# Side-chain replacements in a minibinder against a reactive intermediate/imine deaminase

The target is a reactive intermediate/imine deaminase from Cytophagales.

Target sequence: MKRILFTLFACSLALAGYAQTSSTPPATPPYTDAVEASGLLFVSGQIGRLNGQLVTDSFEAEAHQVMKNVEQILKKRGLSCNDLVNVTIYLTDMRNYGKINDVYRTYFTGQKPLPARVCVAVKELPFNANVEIAGVAAMAK

Starting binder sequence: GEVTLSEASKAMIEANKALREAGEGVEELEAEFEALREEFNENGDDPEKRAEIHAAFQSIVDRVAAQ

Predicted starting complex, target first:
């Protein structure tokens, strides 16, 4: 059980007093979904949660939900995944490297350069996620 | 059965691979793919919509192959 899993995400779910169902989101976590600095947008790491629950149908479905969550943050600022310039991918199992690449590519369109990227394996991710993605986007001028 | 999220996700991956391998001349199909991916992300949890979306991804593969 990871310390990030306990402190950052789980505190939101405890307020409802029910078996992990929720009528409203709990209090804010100790970070924001994105921070703008020096013409860059820093996107907080996203896991494959939808309405407070991890998507578990398959690794591919989970990975698509992660990319959707990243894309939604970018769209709030008028950006798309094509504006990403740096991406960090965290996996719990490097055997998913091919699958994450297949999903990831579907979010980049046209002839643009893909972001600089690192993909690493970690021991655990919050909520038993199998993938987490953080990124940095260039803001439009 | 119903089309699972896993099956629809795999069909999306296969359609994207077909478009990448085709290269130029498929720009209209690439635009259709992007719209369909967005539809999947918005409505893919609805089994009926998911089946339609899955079939549409498979159609892209067939239409690329027909070129």
């Amino acid at each position: 059980m990871k310390r990030i899993l306990f402190t950052l995400f789980a505190c939101s779910l405890a307020l409802a007093g029910y078996a992990q169902t929720s009528s409203t989101p709990p209090a804010t976590p100790p970070y924001t979904d994105a921070v703008e600095a020096s013409g860059l947008l820093f996107v907080s790491g996203q896991i494959g949660r939808l309405n407070g629950q991890l998507v578990t149908d398959s690794f591919e479905a989970e990975a698509h939900q992660v990319m959707k969550n990243v894309e939604q943050i970018l769209k709030k600022r008028g950006l798309s995944c094509n504006d990403l310039v740096n991406v960090t991918i965290y996996l719990t199992d490097m055997r998913n490297y091919g699958k994450i690449n297949d999903v990831y590519r579907t979010y980049f369109t046209g002839q643009k350069p893909l972001p600089a990227r690192v993909c690493v394996a970690v021991k655990e991710l919050p909520f038993n996620a199998n993938v987490e993605i953080a990124g940095v986007a260039a803001m439009a001028k | 059965g119903e089309v699972t999220l896993s099956e629809a996700s795999k069909a999306m991956i296969e359609a994207n691979k077909a478009l990448r391998e085709a290269g130029e001349g498929v720009e209209e199909l690439e635009a259709e793919f992007e719209a369909l991916r967005e539809e999947f992300n918005e409505n893919g949890d609805d089994p009926e919509k998911r089946a339609e979306i899955h079939a549409a991804f498979q159609s892209i593969v067939d239409r690329v192959a027909a070129q």

Every structure and outcome here comes from computational prediction, and none is measured in an experiment.

## The second helix and the loop that follows it

The first trial changes Arg37 to Thr in the binder's second helix, and predicted binding is reduced. Arg37 forms a salt bridge with the target's Glu71, hydrogen-bonds to the backbone of its Thr106, and rests against Thr106 and Tyr107. Threonine is short and uncharged, so it probably cannot span these partners. The variant has no reliable pose from which to read new contacts, and the starting design is kept.

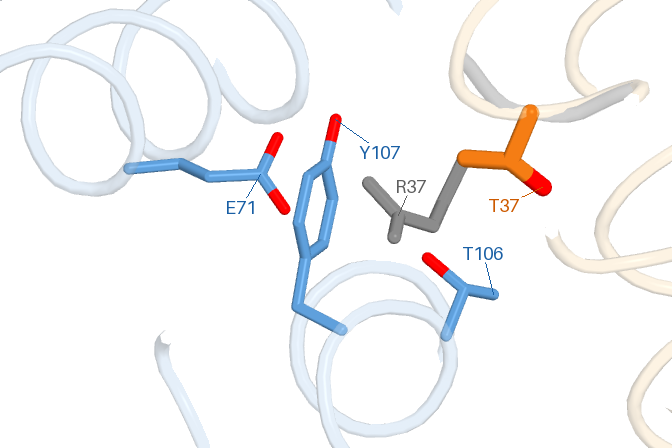
Arg37 to Thr near the target's Glu71, Thr106 and Tyr107, with the variant laid onto the earlier pose, the old side chain in gray, the new one in orange and target residues in blue. Each close-up shows one of several predicted models, with close polar atoms joined by dashes; some don't hold up in repeat predictions, and the text doesn't count them.

Changing Asp45 to Asn, in the binder's loop after that helix, leaves predicted binding essentially unchanged. The aspartate only grazes the target's Leu50, and the asparagine only grazes its Asp57. The pose shifts, with the binder's Asn16 and Glu30 gaining hydrogen bonds to the target backbone while its Ser9 leaves the target's Glu60. Charge seems to matter little at this peripheral position, and the replacement is not carried forward.

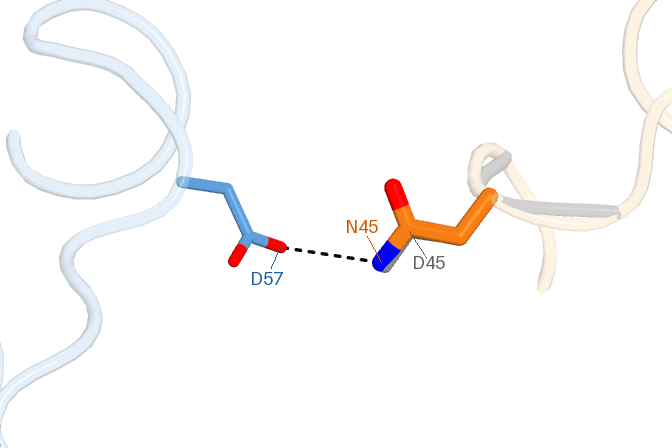
Asp45 to Asn beside the target's Asp57, with the old binder laid onto the new pose.

With Gly44 to Gln, in the same loop, predicted binding is greatly improved. Glycine has no side chain and makes no consistent contact, whereas glutamine lies against the target's Ala61. The binder also moves: its Leu5 reaches Ala61, its Ser9 trades contact with the target's Glu60 for a hydrogen bond to His64, and its Ile13 meets the target's Thr106. The gain probably reflects both the added side chain and this new seating. The variant becomes the best design so far.

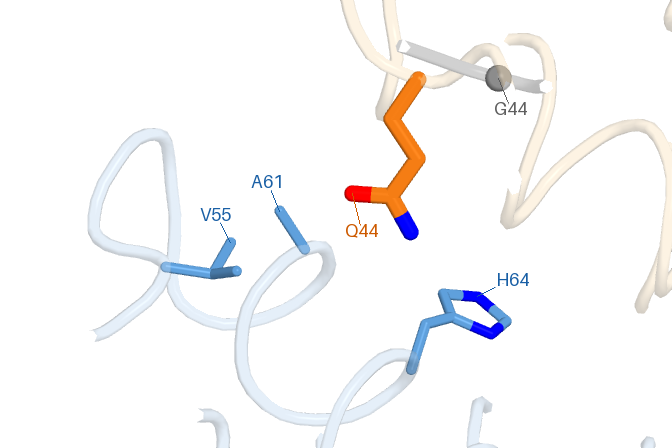
Gly44 to Gln with the target's Val55, Ala61 and His64.

## The paired helices of the binder

The next trial makes the replacement Ile13 to Val in the binder's first helix, and predicted binding is improved. Both side chains sit against the target's Asp102 and Thr106, so the visible differences lie elsewhere. The binder's Leu5 and Ser6 gain contact with the target's Glu60, and its Asn16 hydrogen-bonds to the backbone of the target's Arg105, although its Arg20 loses a hydrogen bond to the backbone of the target's Phe108. The smaller side chain may let the helix settle slightly better in this pose. Val13 joins Gln44 in the best design so far.

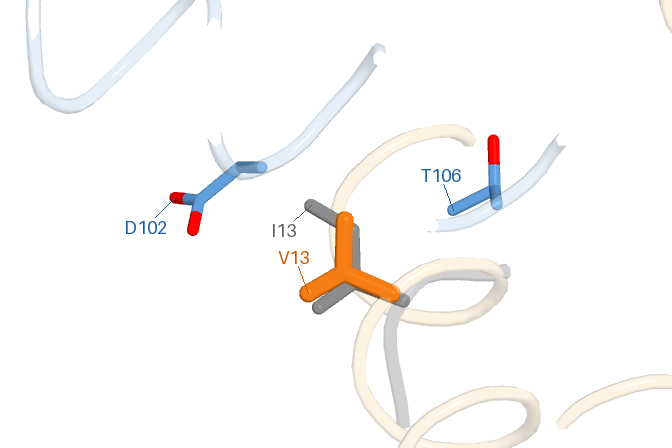
Ile13 to Val against the target's Asp102 and Thr106.

Glu30 to Arg, in the binder's second helix, sharply reduces predicted binding. Glutamate hydrogen-bonds to the backbone of the target's Gly110, while arginine bonds to the backbone of Thr109 instead. Farther away, the binder's Leu5, Ser6 and Ser9 lose contacts with the target's Ala61, Glu60 and His64, respectively. A longer side chain of opposite charge may suit this target loop poorly and disturb the seating of the first helix. Glu30 stays.

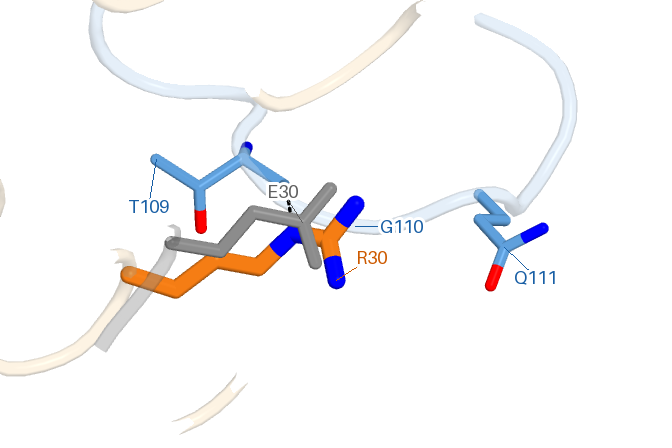
Glu30 to Arg beside the target's Thr109, Gly110 and Gln111.

When the binder's Glu42, near the end of the second helix, is changed to Tyr, predicted binding is again much reduced. Glutamate forms a salt bridge with the target's Lys68, whereas tyrosine only leans on that lysine. With no other contact changing, the likely cause is the loss of the charge pair, which an aromatic ring does not make up for. The replacement is dropped.

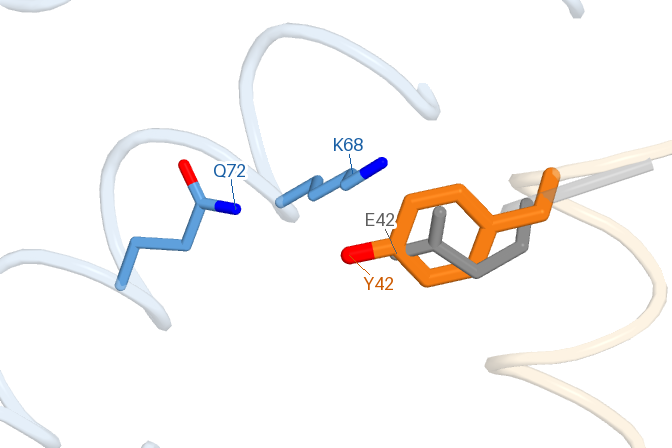
Glu42 to Tyr near the target's Lys68 and Gln72.

Val13 to Asn, in the binder's first helix, brings a large reduction in predicted binding. Asparagine still touches the target's Asp102, but it meets Arg105 in place of Thr106, and the binder's Asn16 loses its hydrogen bond to the Arg105 backbone. The new amide finds no hydrogen-bond partner on the target. This suggests that the site, despite its polar surroundings, favors a nonpolar side chain, and Val13 is retained.

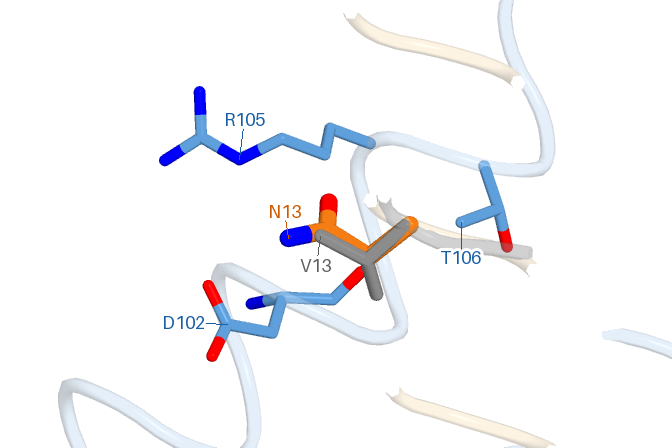
Val13 to Asn among the target's Asp102, Arg105 and Thr106.

At the neighboring binder position, Met12 to Gln leaves predicted binding strongly reduced. Methionine lies across the target's His64 and Thr106. Glutamine stays against Thr106 and hydrogen-bonds to it, but gives up His64. The pose shifts, and the binder's Ser9 also loses its hydrogen bond to His64, while its Ser6 moves from the target's Glu60 to Asp57 and Ser58. A new hydrogen bond appears to be a poor exchange for a flexible nonpolar chain that covers both target helices, so Met12 remains.

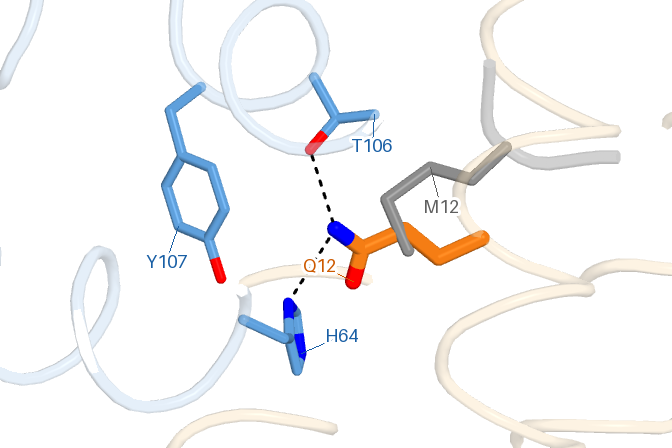
Met12 to Gln with the target's His64, Thr106 and Tyr107.

A return to the second helix with Arg37 to Leu gives greatly reduced predicted binding. Leucine can offer nonpolar surface, but it can form neither the salt bridge to the target's Glu71 nor the side-chain hydrogen bond to the backbone of its Thr106. As with threonine, the pose is too uncertain to interpret. Both results point to a need for arginine's reach and charged tip, and Arg37 is kept.

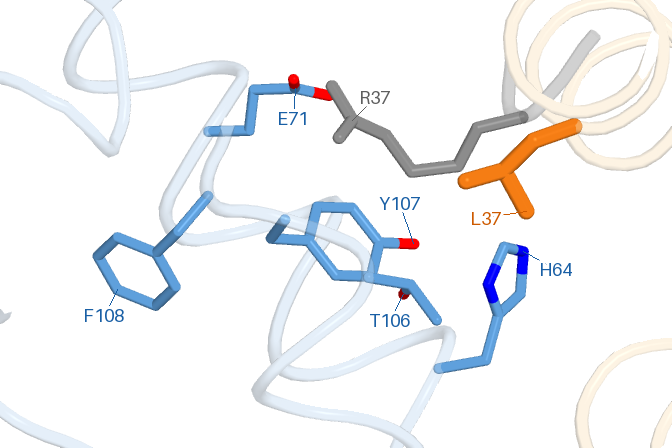
Arg37 to Leu with the target's His64, Glu71, Thr106, Tyr107 and Phe108.

## The first helix and the rim of the interface

Ser9 to Val, in the binder's first helix, improves predicted binding. Serine hydrogen-bonds to the target's His64, whereas valine nestles against both His64 and Glu60. The pose adjusts, bringing the binder's Ser6 into a hydrogen bond with the target's Ser58, its Val13 onto the target's Val103 and its Lys17 onto the target's Asp102. In exchange, Leu5 and Ser6 leave Glu60, and Val13 leaves Thr106.

Even charged and polar residues have carbon surfaces, and covering them here seems to be worth more than the serine's hydrogen bond. The best design so far now carries Val9, Val13 and Gln44.

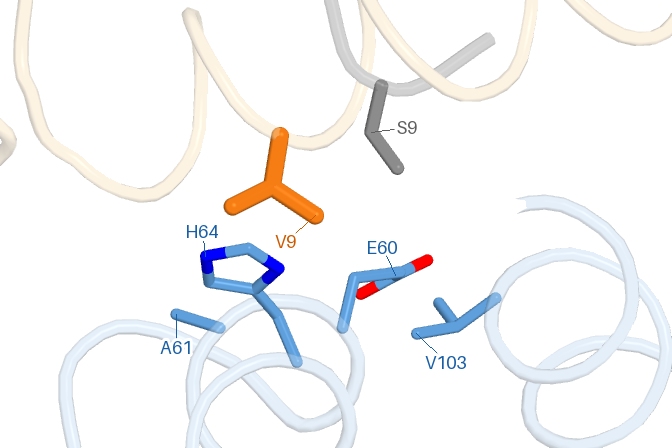
Ser9 to Val among the target's Glu60, Ala61, His64 and Val103.

One turn earlier in the binder helix, Ser6 to Ile reduces predicted binding by a wide margin. The hydrogen bond to the target's Ser58 gives way to contact with Asp57 and Ser58, and nothing else changes. A bulky, branched hydrocarbon may crowd this polar target loop or shield it from water. Ser6 is kept.

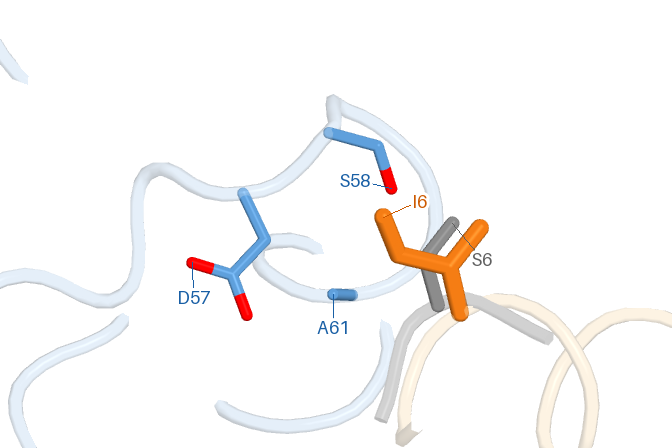
Ser6 to Ile beside the target's Asp57, Ser58 and Ala61.

Predicted binding is about the same after Phe33 to Lys in the binder's second helix. The ring rests on the target's Thr106, which lysine hardly reaches, and the binder's Glu34 now lies near the like-charged Glu71 of the target. Neither difference has an evident cost, so the ring appears to contribute little across the interface. The replacement is not adopted.

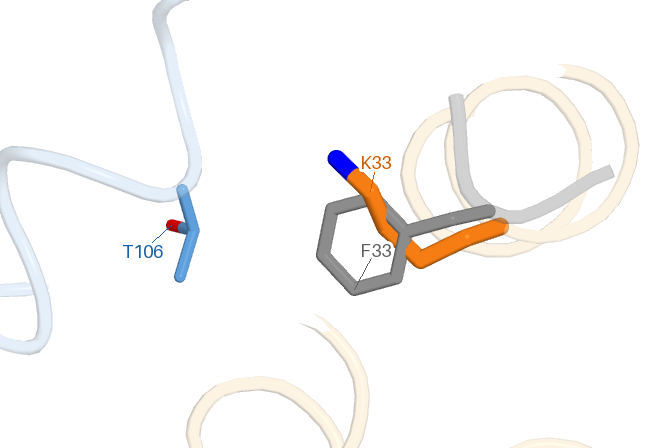
Phe33 to Lys next to the target's Thr106.

Val13 to Ile restores the starting residue at this first-helix position, and predicted binding is unchanged. Isoleucine keeps valine's contacts with the target's Asp102 and Val103 and also reaches Glu60. The earlier advantage of valine therefore seems to depend on context, since it disappears once Val9 is present and the pose has shifted. Either branched nonpolar side chain now serves, and Val13 stays.

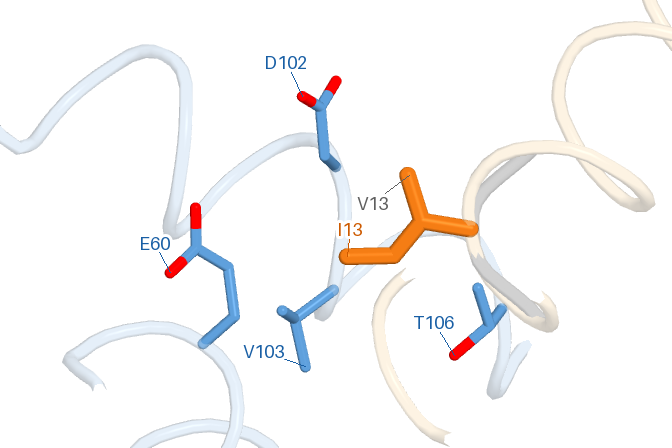
Val13 to Ile with the target's Glu60, Asp102, Val103 and Thr106.

Asn41 to Asp, in the binder's second helix, also leaves predicted binding roughly unchanged. Asparagine hydrogen-bonds to the target's His64, Glu71 and Tyr107, and engages Lys68 through packing and a backbone hydrogen bond. Aspartate preserves all of this except the bond to Glu71, whose negative charge it now faces.

Elsewhere, the binder's Gln44 gains a hydrogen bond to Lys68, its Arg37 loses the bond to the backbone of the target's Thr106, and its Lys17 loses packing against the target's Asp102. The retained and new interactions may offset these losses. Asn41 remains in the best design so far.

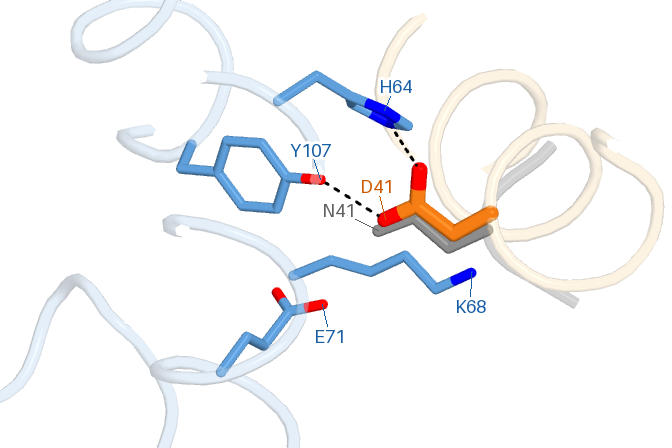
Asn41 to Asp among the target's His64, Lys68, Glu71 and Tyr107.

With Leu5 to Lys, at the start of the binder's first helix, predicted binding is heavily reduced. Leucine covers the target's Ala61, while lysine merely brushes its Leu50 and Asp57 and forms no salt bridge. The binder's Gln44 also loses a hydrogen bond to the target's His64, and Lys17 again loses its packing on Asp102. The small nonpolar surface at Ala61 probably needs a hydrophobic partner, and Leu5 is retained.

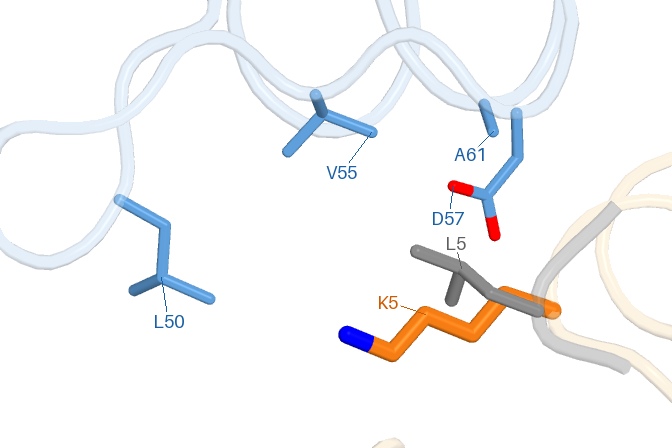
Leu5 to Lys near the target's Leu50, Val55, Asp57 and Ala61.

Toward the other end of that helix, Arg20 to Asn leaves predicted binding essentially unchanged. The binder's arginine lies against the target's Arg105, placing like charges together, whereas asparagine scarcely reaches it. Any relief from repulsion may be balanced by lost contact, or both may be small. The replacement is set aside.

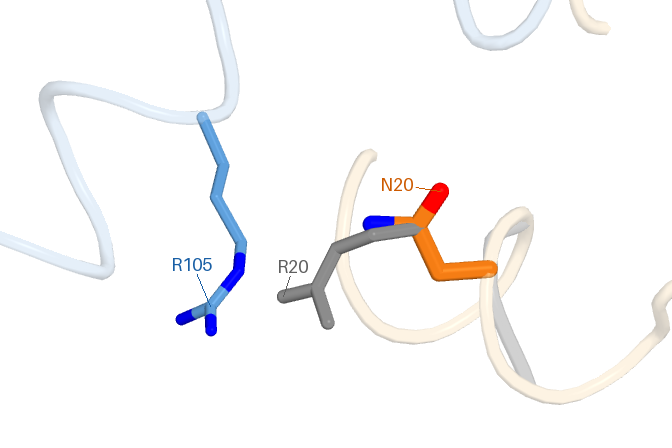
Arg20 to Asn beside the target's Arg105.

For Ser6 to Ala in the binder's first helix, predicted binding is about the same. The hydrogen bond to the target's Ser58 disappears, and the methyl group touches Asp57. That bond thus appears dispensable, which makes bulk the more likely reason for the earlier result with isoleucine. The best design so far keeps Ser6.

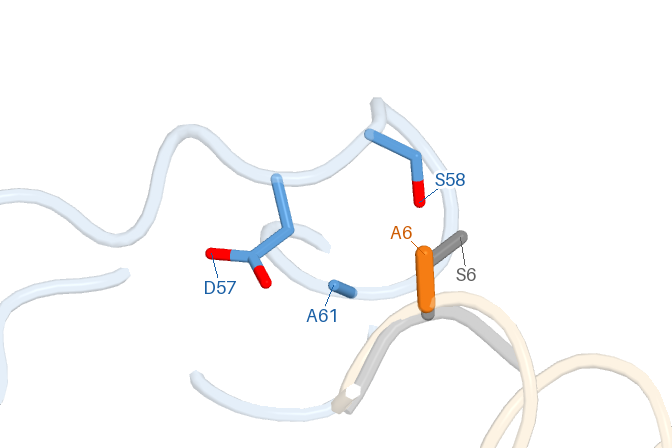
Ser6 to Ala with the target's Asp57, Ser58 and Ala61.

## The contacts around the target's Arg105 and Thr106

Arg37 to Leu is tried again in the binder's second helix, now with Val9 present, and predicted binding is once more greatly reduced. This time the pose can be read. Leucine makes only glancing contact with the target's Thr106 and Tyr107, and the salt bridge to Glu71 and the hydrogen bond to the Thr106 backbone are gone. The binder's Met12 also leaves the target's His64. The altered first helix does not appear to compensate for losing the arginine, which stays.

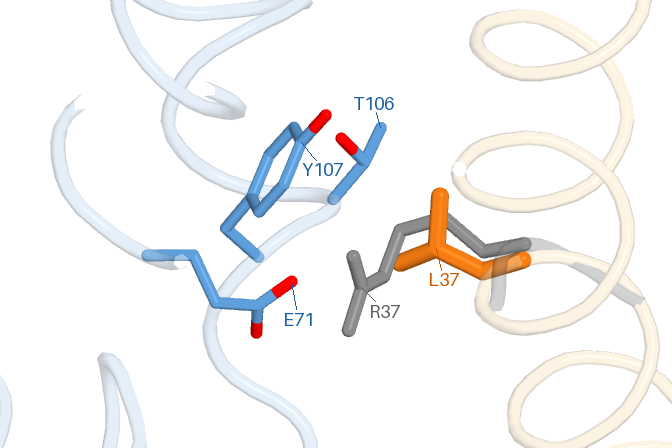
Arg37 to Leu near the target's Glu71, Thr106 and Tyr107.

Arg20 to Asp reverses a charge in the binder's first helix, and predicted binding is effectively unchanged. Aspartate could in principle pair with the target's Arg105, but it remains at the margin of contact and forms no salt bridge. Positive, neutral and negative side chains all fare alike here, which suggests that the position matters little. Arg20 is kept.

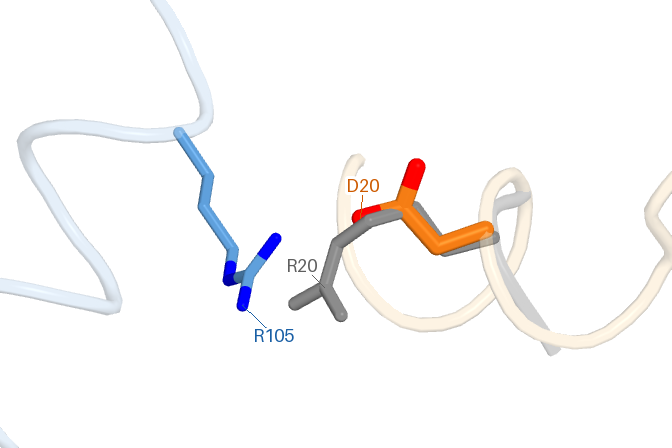
Arg20 to Asp beside the target's Arg105.

## What the target favors in a binder

The best design overall combines Gly44 to Gln, Ile13 to Val and Ser9 to Val. Its predicted binding is greatly improved over the starting design, and its interface is modelled with confidence.

Final binder sequence: GEVTLSEAVKAMVEANKALREAGEGVEELEAEFEALREEFNENQDDPEKRAEIHAAFQSIVDRVAAQ

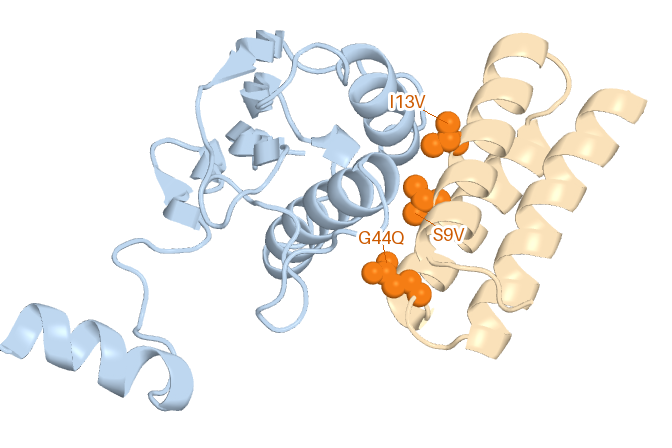
The whole final complex, with the target in pale blue, the binder in pale orange and the side chains that differ from the start as orange spheres.

Along the binder's first helix, the predictions favor a nonpolar strip: Leu5 on the target's Ala61, Val9 on Glu60 and His64, Met12 across His64 and Thr106, and Val or Ile at position 13 on Asp102 and Val103. Binder position 6, beside the target's Asp57 and Ser58, does best with a small side chain such as Ser or Ala.

On the second helix and the adjoining loop, they favor polar and charged side chains that reach specific partners. The binder's Arg37 links the target's Glu71 to the Thr106 backbone, and Asn or Asp at position 41 hydrogen-bonds to the target's His64 and Tyr107. Glutamate is preferred to the alternatives tried at binder positions 30 and 42, where it meets the target's Gly110 backbone and Lys68, respectively, in the poses tested. The binder's Gln44 adds contact where glycine offers none, and in the final pose it hydrogen-bonds to the target's His64 and Gln65 and rests on Lys68.

The predictions argue against polar or charged replacements at binder positions 5, 12 and 13, bulk at position 6, a shorter uncharged residue at position 37, and giving up the negative charge at position 30 or 42. Binder positions 20, 33 and 45 tolerate the replacements tried, with no predicted gain in binding.